# Fitting a minibinder to a DUF6673 protein

A tyrosine on the target met the starting binder with both its ring and its hydrogen bonds, amid a largely helical site. The target was a DUF6673 domain-containing protein from Eubacteriales, and the binder a two-helix miniprotein of 63 residues. Every structure and effect on binding here was predicted by computer, not measured.

Target sequence: MLKIREYEFDFDISAPGDLEKYLHSCEVMAEKEKLAPKMPTDVQDPQYMQDYYKWLSAYCKILTDWIDDVLGDGACNKLLGPKTSLSGLMNVYDDISEAATAQGNAIGQHIRKYMPNRATRRKVKVQK

Starting binder: SDEDIDFLNEAIAQLPRKANAIFFAEIKARQTGAPEEAEKFAEEMREEFEDLSRRLRELIENN

Computed backbone of the complex, before any changes:
């Protein structure tokens, strides 16, 4: 289970299917970014607000899609409601990344506990 | 192995941010007013993403 704010999601980075989903979701997000419009920089351009809206809409969709890819369909709507914003999406994006990292660290500590080579390295040399 | 666990944790932490190299470069350029630095930053992050993604996929497929 992965906890974001007060909600729990069926995601466990130590599950091979969820690890693959996490990697694939990031790869898909990277490909979507290649097709996104560029952020407009010239406020004097008559098209500035229209291009800013296109940029904003594209990245809101990219982040929404990633959140739903990782946590499951409807996850973004559950966390943020039907009205989303880029800042809210970035906060959830950060929260997911941090929570998955915490799962990985905790599971790494757990796995190390059962690694035989660490136990034998402590020179628990038993003599017959 | 300890090295594989460390790599896995690093990849989990870094993959989402490096996947959005262009997005973070555009925000950085607006904050700093330095578009050339932002372009270099985006290129570095993209290269790092591709390296991490490839290495993680190899780890998954070999286990």

## The hydrophobic centre

In our computational screen, I5A/F23E/F24Y/L56T was predicted to weaken binding. The binder's Phe23 had nestled among target Trp55, Tyr59, Leu86 and Met90, whereas glutamate kept only Met90. Binder positions 5 and 24 also lost their partners, including that tyrosine, target Tyr93. A charge in an oily pocket was one plausible cost.

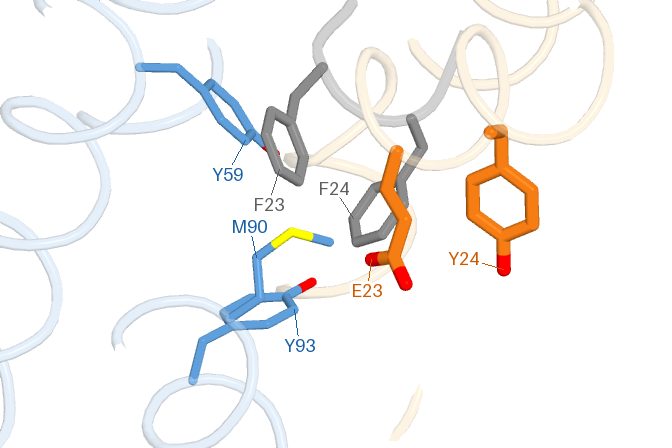
F23E/F24Y near target Tyr59, Met90 and Tyr93, with old side chains gray, new ones orange and target residues blue. Throughout, dashed lines are the polar contacts of just the one model drawn; a bond that most other predictions lack is treated as absent in the text.

Introducing I5V/F23L left predicted binding about the same, so the starting design stayed. The binder's Leu23 settled against target Met29, Glu33, Tyr59, Ile62 and Leu63, suggesting that this pocket did not require a ring.

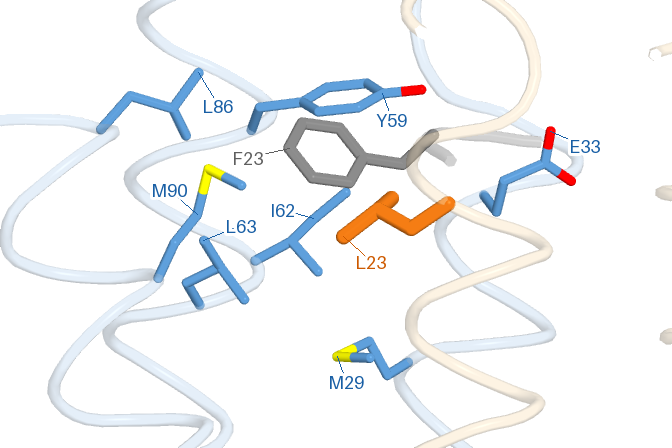
F23L among target Met29, Tyr59, Ile62 and Leu63.

The flag on I12F/P16W/N20Y/L56F was a large predicted affinity loss, with no reliable pose. Binder Ile12 and Pro16 had both fitted against target Tyr22, and Asn20 had hydrogen-bonded to target Tyr93, so the new rings may have overcrowded a close fit.

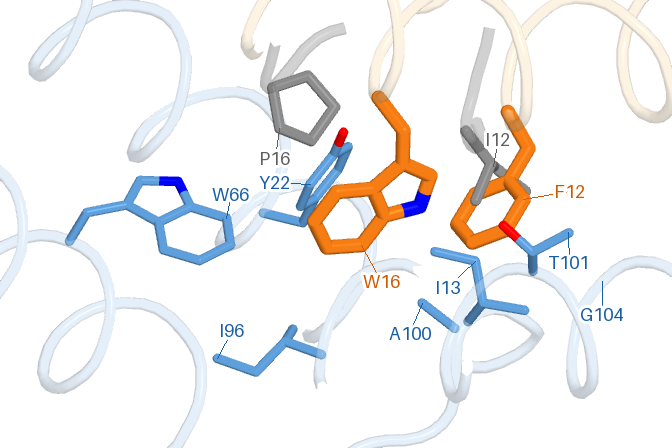
I12F/P16W near target Ile13, Tyr22 and Trp66.

With L8I/F23Y/F49Y, the modelled interaction was severely undermined, and the binder could not be placed with confidence. Both phenylalanines had lain against the target, and burying added hydroxyls could have been costly.

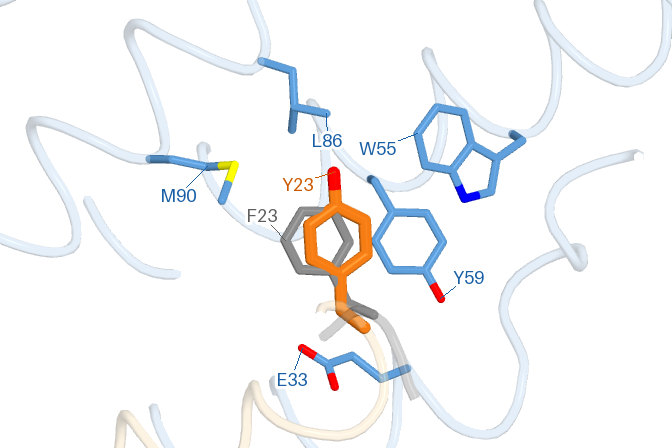
F23Y near target Trp55, Tyr59 and Met90.

Our screen predicted that N9T/P16Y/I27V would greatly weaken binding. No dependable complex emerged. The binder's compact Pro16 had sat among target Tyr22, Cys26, Trp66 and Tyr93, perhaps with too little room for tyrosine.

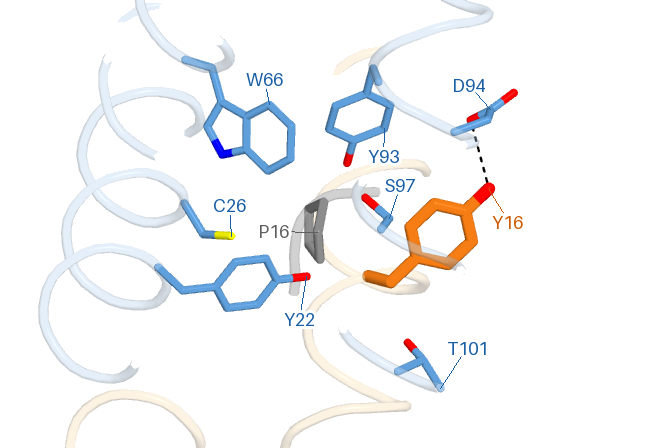
P16Y among target Tyr22, Trp66 and Tyr93.

Introducing N9D/I12V sharply lowered predicted binding. Binder Val12 kept target Ile13 but lost Tyr22 and Ala100, while binder Asp9 only grazed target Gly104, where asparagine had rested. Either mutation could have loosened this stretch.

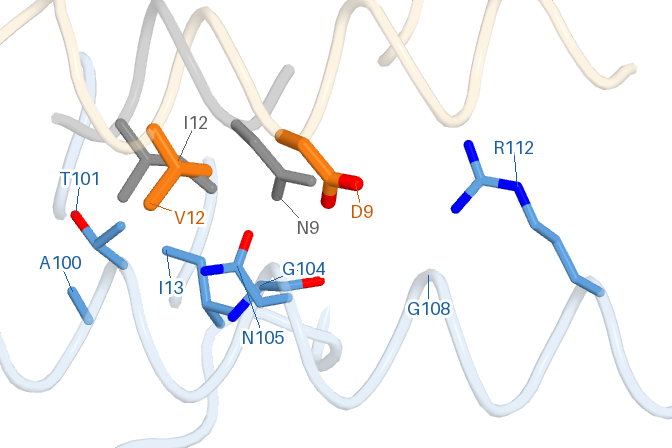
N9D/I12V near target Ile13, Ala100 and Gly104.

## The target's loop and the binder's second helix

The flag on R17K/F24R/E26R/F49L was a steep drop in predicted affinity, without a trustworthy pose. Binder Glu26 had hydrogen-bonded to target Trp55 and the backbone of loop residue Met39. Arginine, a donor, would be a poor substitute for that acceptor.

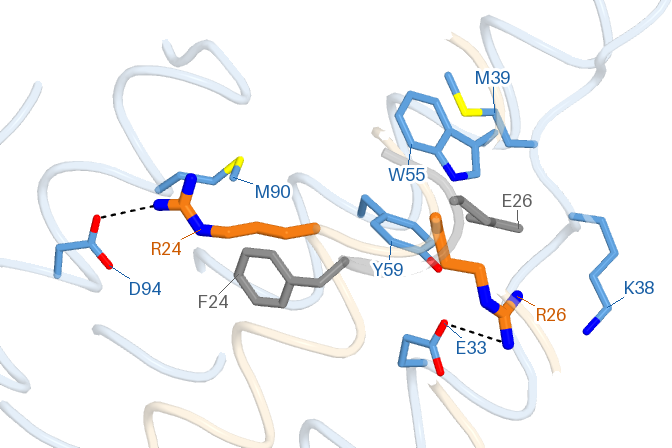
F24R/E26R near target Lys38, Met39, Trp55 and Tyr59.

With R17Q/F49M, the computed interaction was badly undermined and its geometry uncertain. Binder Arg17 had shared a backbone hydrogen bond with target Tyr93, and the second helix's Phe49 had covered target Cys26, Glu27 and Ala30. Flexible methionine may have replaced that flat ring poorly.

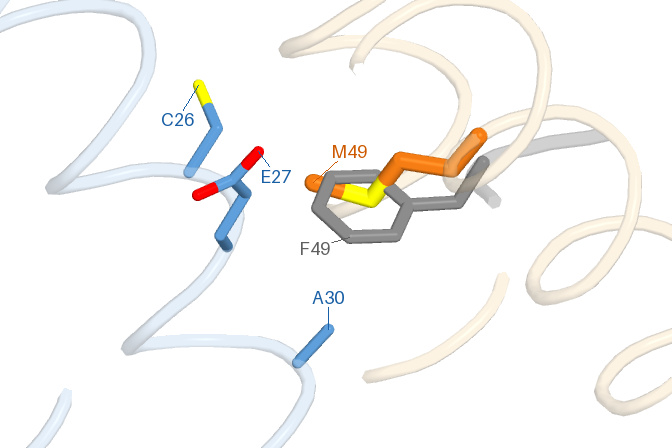
F49M beside target Cys26, Glu27 and Ala30.

In our screen, D2E/R30W/F49M/I60Y was predicted to weaken binding greatly. It again removed the binder's Phe49, and also altered Asp2, which had paired with target Arg112 and Arg118. Without a credible pose, the cause stayed unresolved.

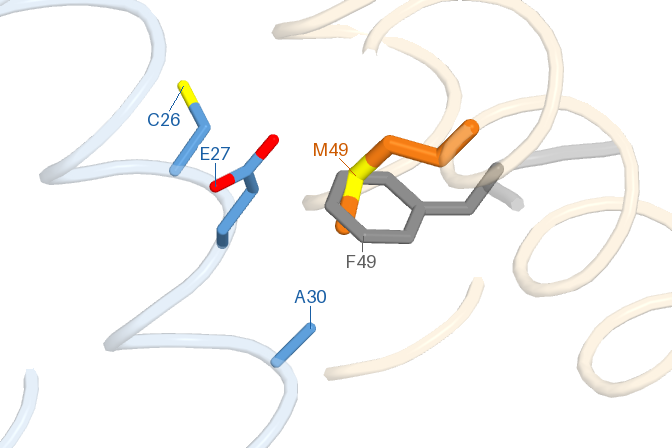
F49M with target Cys26, Glu27 and Ala30.

## Along the target's aromatic residues

Introducing I12V/N20L/I27P raised predicted binding, and this variant became the best design so far. Binder Ile27 had only brushed target Met39, but proline lay against target Trp55 and Tyr59, and proline rings often sit well on aromatic faces. Binder Leu20 replaced a hydrogen bond to target Tyr93 with nonpolar contact. This time the binder's Val12 kept all of isoleucine's partners, so its fit apparently depended on the accompanying mutations.

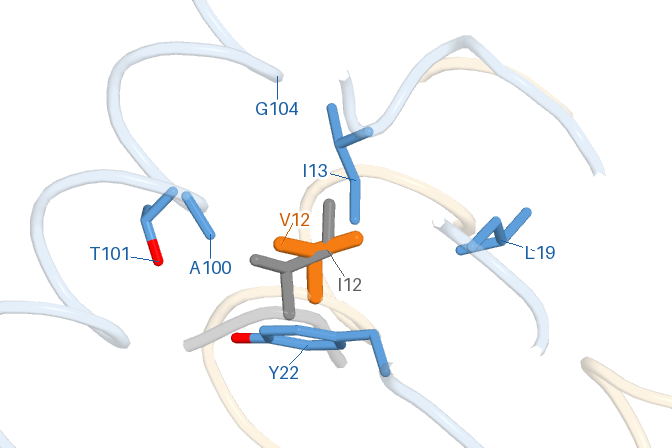
I12V among target Ile13, Tyr22 and Ala100.

The flag on L20N/P27V was a predicted affinity loss. Binder Asn20 regained its hydrogen bond to target Tyr93, but Val27 lost target Trp55 and Tyr59. Since the binder still carried Val12, the earlier gain probably owed something to Leu20, Pro27 or both.

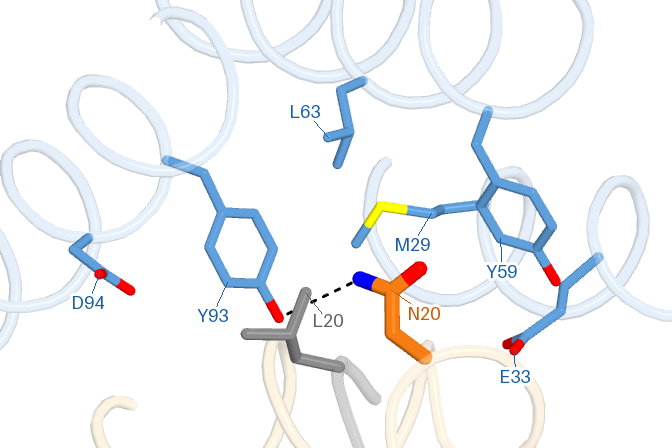
L20N near target Met29 and Tyr93.

With R17A/R46G/S53V, the modelled interaction was heavily undermined, leaving no convincing pose. Binder Arg46 had formed a salt bridge with target Glu33, and Ser53 a hydrogen bond with target Glu27. Neither replacement could supply those bonds, and glycine may also have loosened the helix.

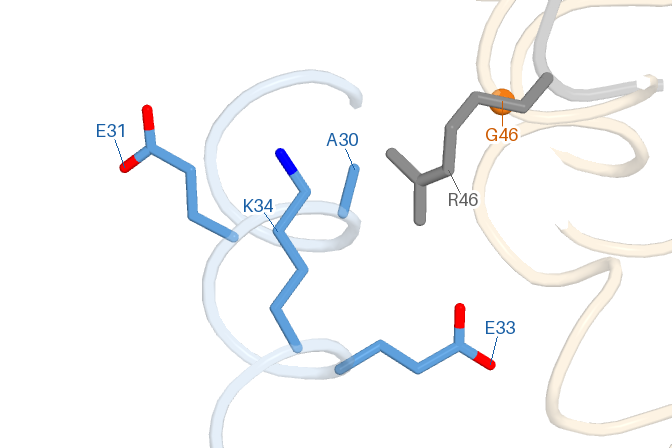
R46G near target Ala30, Glu33 and Lys34.

## Around the target's Arg112

Our screen predicted that N9E/F23L would strengthen binding, and both mutations were carried forward. Binder Asn9 had made only glancing contact, whereas Glu9 leaned on target Asn105 and formed a salt bridge with Arg112. Binder Leu23 kept phenylalanine's partners. That made the new charge pair the likelier contributor, although no variant isolated it.

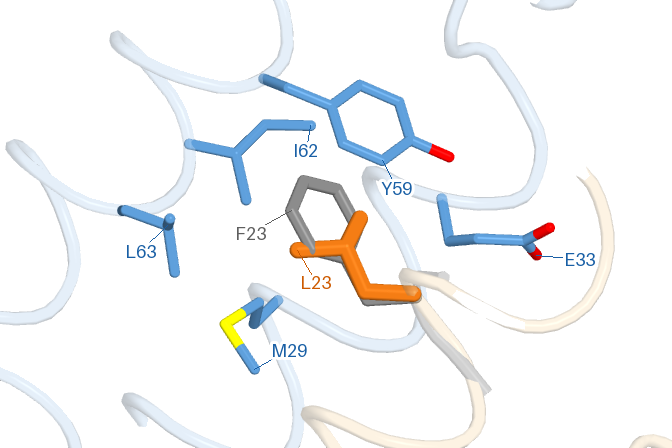
F23L among target Met29, Glu33, Tyr59 and Leu63.

Introducing L8I/E9Q/R17I/P27E lowered predicted binding substantially. The binder's neutral Gln9 lost the salt bridge, Ile8 left target Leu19, Ile17 gave up a hydrogen bond to target Thr101, and Glu27 lost target Tyr59. These losses probably added up.

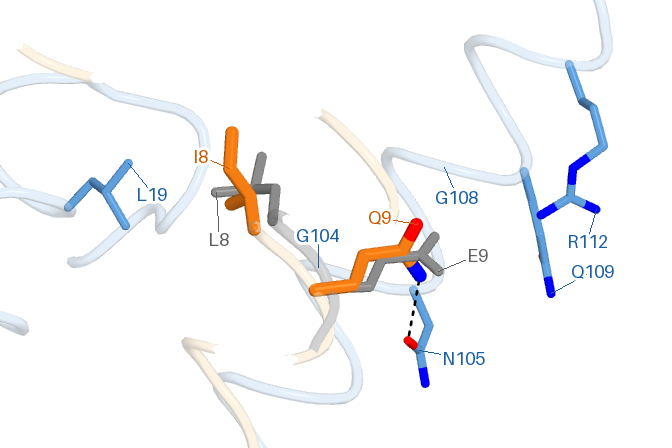
L8I/E9Q near target Leu19, Asn105 and Arg112.

The flag on D6E/E9D/L20P/L56Y was a major predicted affinity loss, and the pose was unreliable. The binder's shorter Asp9 may have fallen short of target Arg112, while proline at position 20 could have distorted the binder's helix beside target Tyr93.

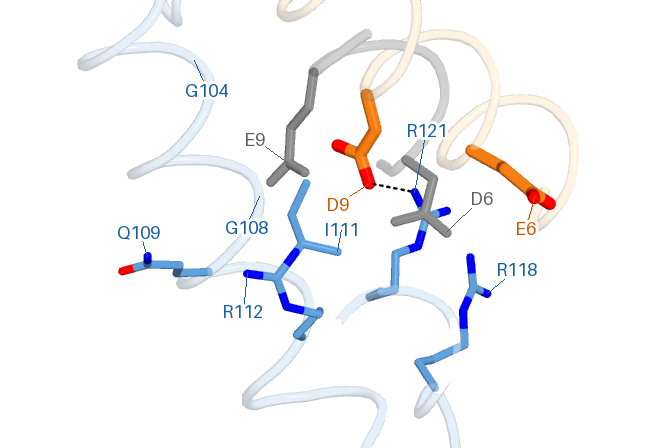
D6E/E9D near target Gly108, Arg112 and Arg118.

With D6V/P16L/L56F, the computed interaction was strongly undermined. Binder Val6 could not keep the salt bridge to target Arg112, and neighbouring Ile5 lost contacts too. Binder Leu16 gained target Trp66 but surrendered Tyr22, Ser97 and the backbone hydrogen bond with Tyr93, again hinting that larger residues fitted poorly there.

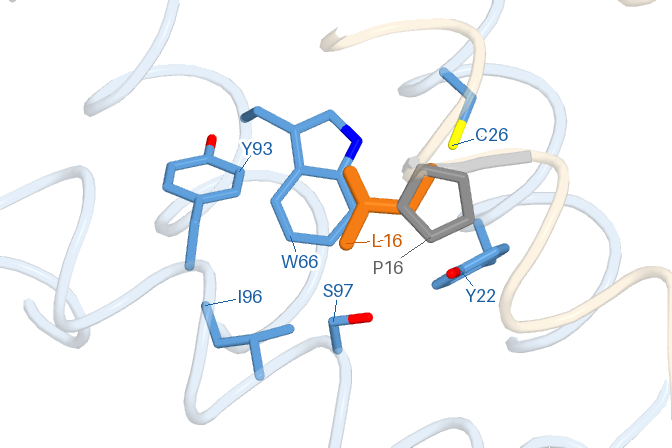
P16L among target Tyr22, Cys26, Trp66 and Tyr93.

## Both ends of the binder's first helix

In our screen, D6E/L8F/F24M/R30V was predicted to strengthen binding, giving a new best design so far. Binder Phe8 reached target Ile13 as well as Leu19. Binder Val30 rested on target Met39 and Thr41 and removed a positive charge beside target Lys38. Broader hydrophobic contact and less repulsion may have outweighed the binder's losses: Glu6 made no salt bridge, and Met24 no longer reached target Leu86.

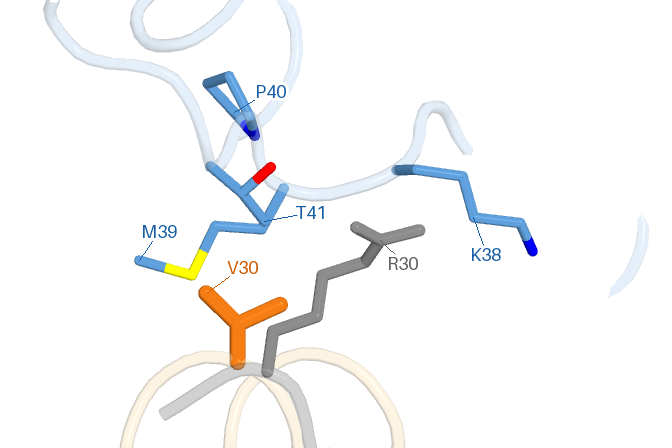
R30V beside target Lys38, Met39 and Thr41.

Introducing R17K/E26Q/V30S left predicted binding essentially intact, and the variant was not kept. Binder Gln26 and Ser30 both hydrogen-bonded to the backbone of target Met39, while Lys17 lost the bond to target Thr101. The loop seemed to accept neutral polar partners too.

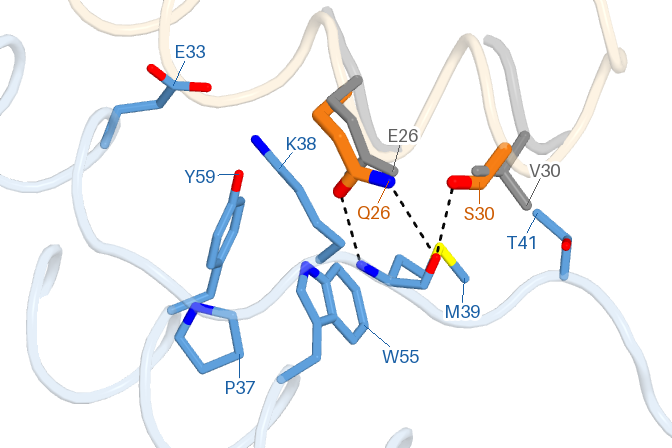
E26Q/V30S near target Lys38, Met39 and Thr41.

## The patch around the target's Cys26

The flag on L15E/R17S/A19S/F49H was a large predicted affinity loss, with no dependable placement. Binder Leu15, Ala19 and Phe49 had all converged on target Cys26, so making them polar plausibly disrupted a hydrophobic patch shared by both binder helices.

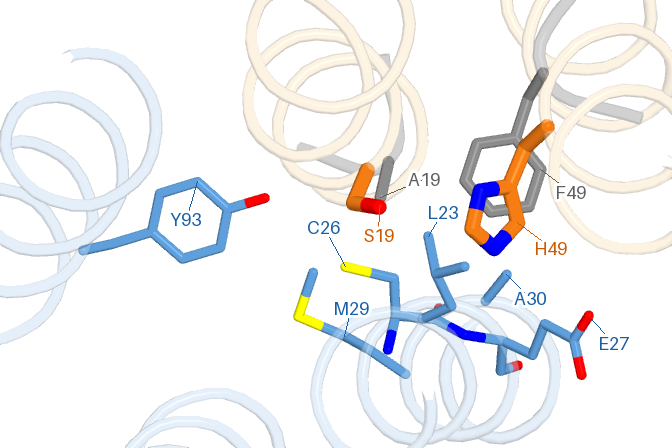
A19S/F49H near target Cys26, Glu27 and Ala30.

## The whole interface

The best design overall carried D6E/L8F/N9E/I12V/N20L/F23L/F24M/I27P/R30V. It had a confidently modelled interface and was predicted to bind far better than the start.

Final binder: SDEDIEFFEEAVAQLPRKALAILMAEPKAVQTGAPEEAEKFAEEMREEFEDLSRRLRELIENN

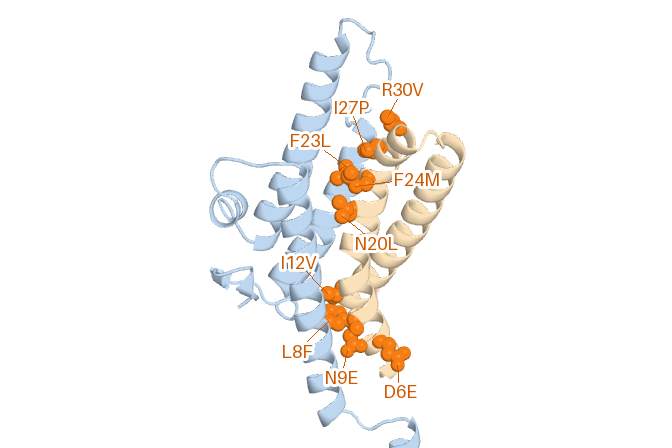
The final complex, with the target pale blue, the binder pale orange and side chains that differ from the start as orange spheres.

So what did this target want? The predictions favored a nonpolar stripe along the binder's first helix: compact Val12 and Pro16 against target Tyr22, Leu20 against target Tyr93, leucine or phenylalanine at binder position 23, and Pro27 against target Trp55 and Tyr59. They also favored covering target Ile13 and Leu19 with binder Phe8, and keeping binder Leu15, Ala19 and Phe49 around target Cys26.

At the edges, they favored binder Glu9 reaching target Arg112, a small uncharged residue at binder position 30, and a hydrogen-bonding side chain at 26 facing the target's loop. Binder Arg46, Ser53 and Arg57 complemented the target's glutamates.

They disfavored variants that put bulk at binder position 16, polar groups at 15, 23 or 49, or stripped the second helix of its polar contacts. Because the mutations always came in combination, each of these preferences remained an inference.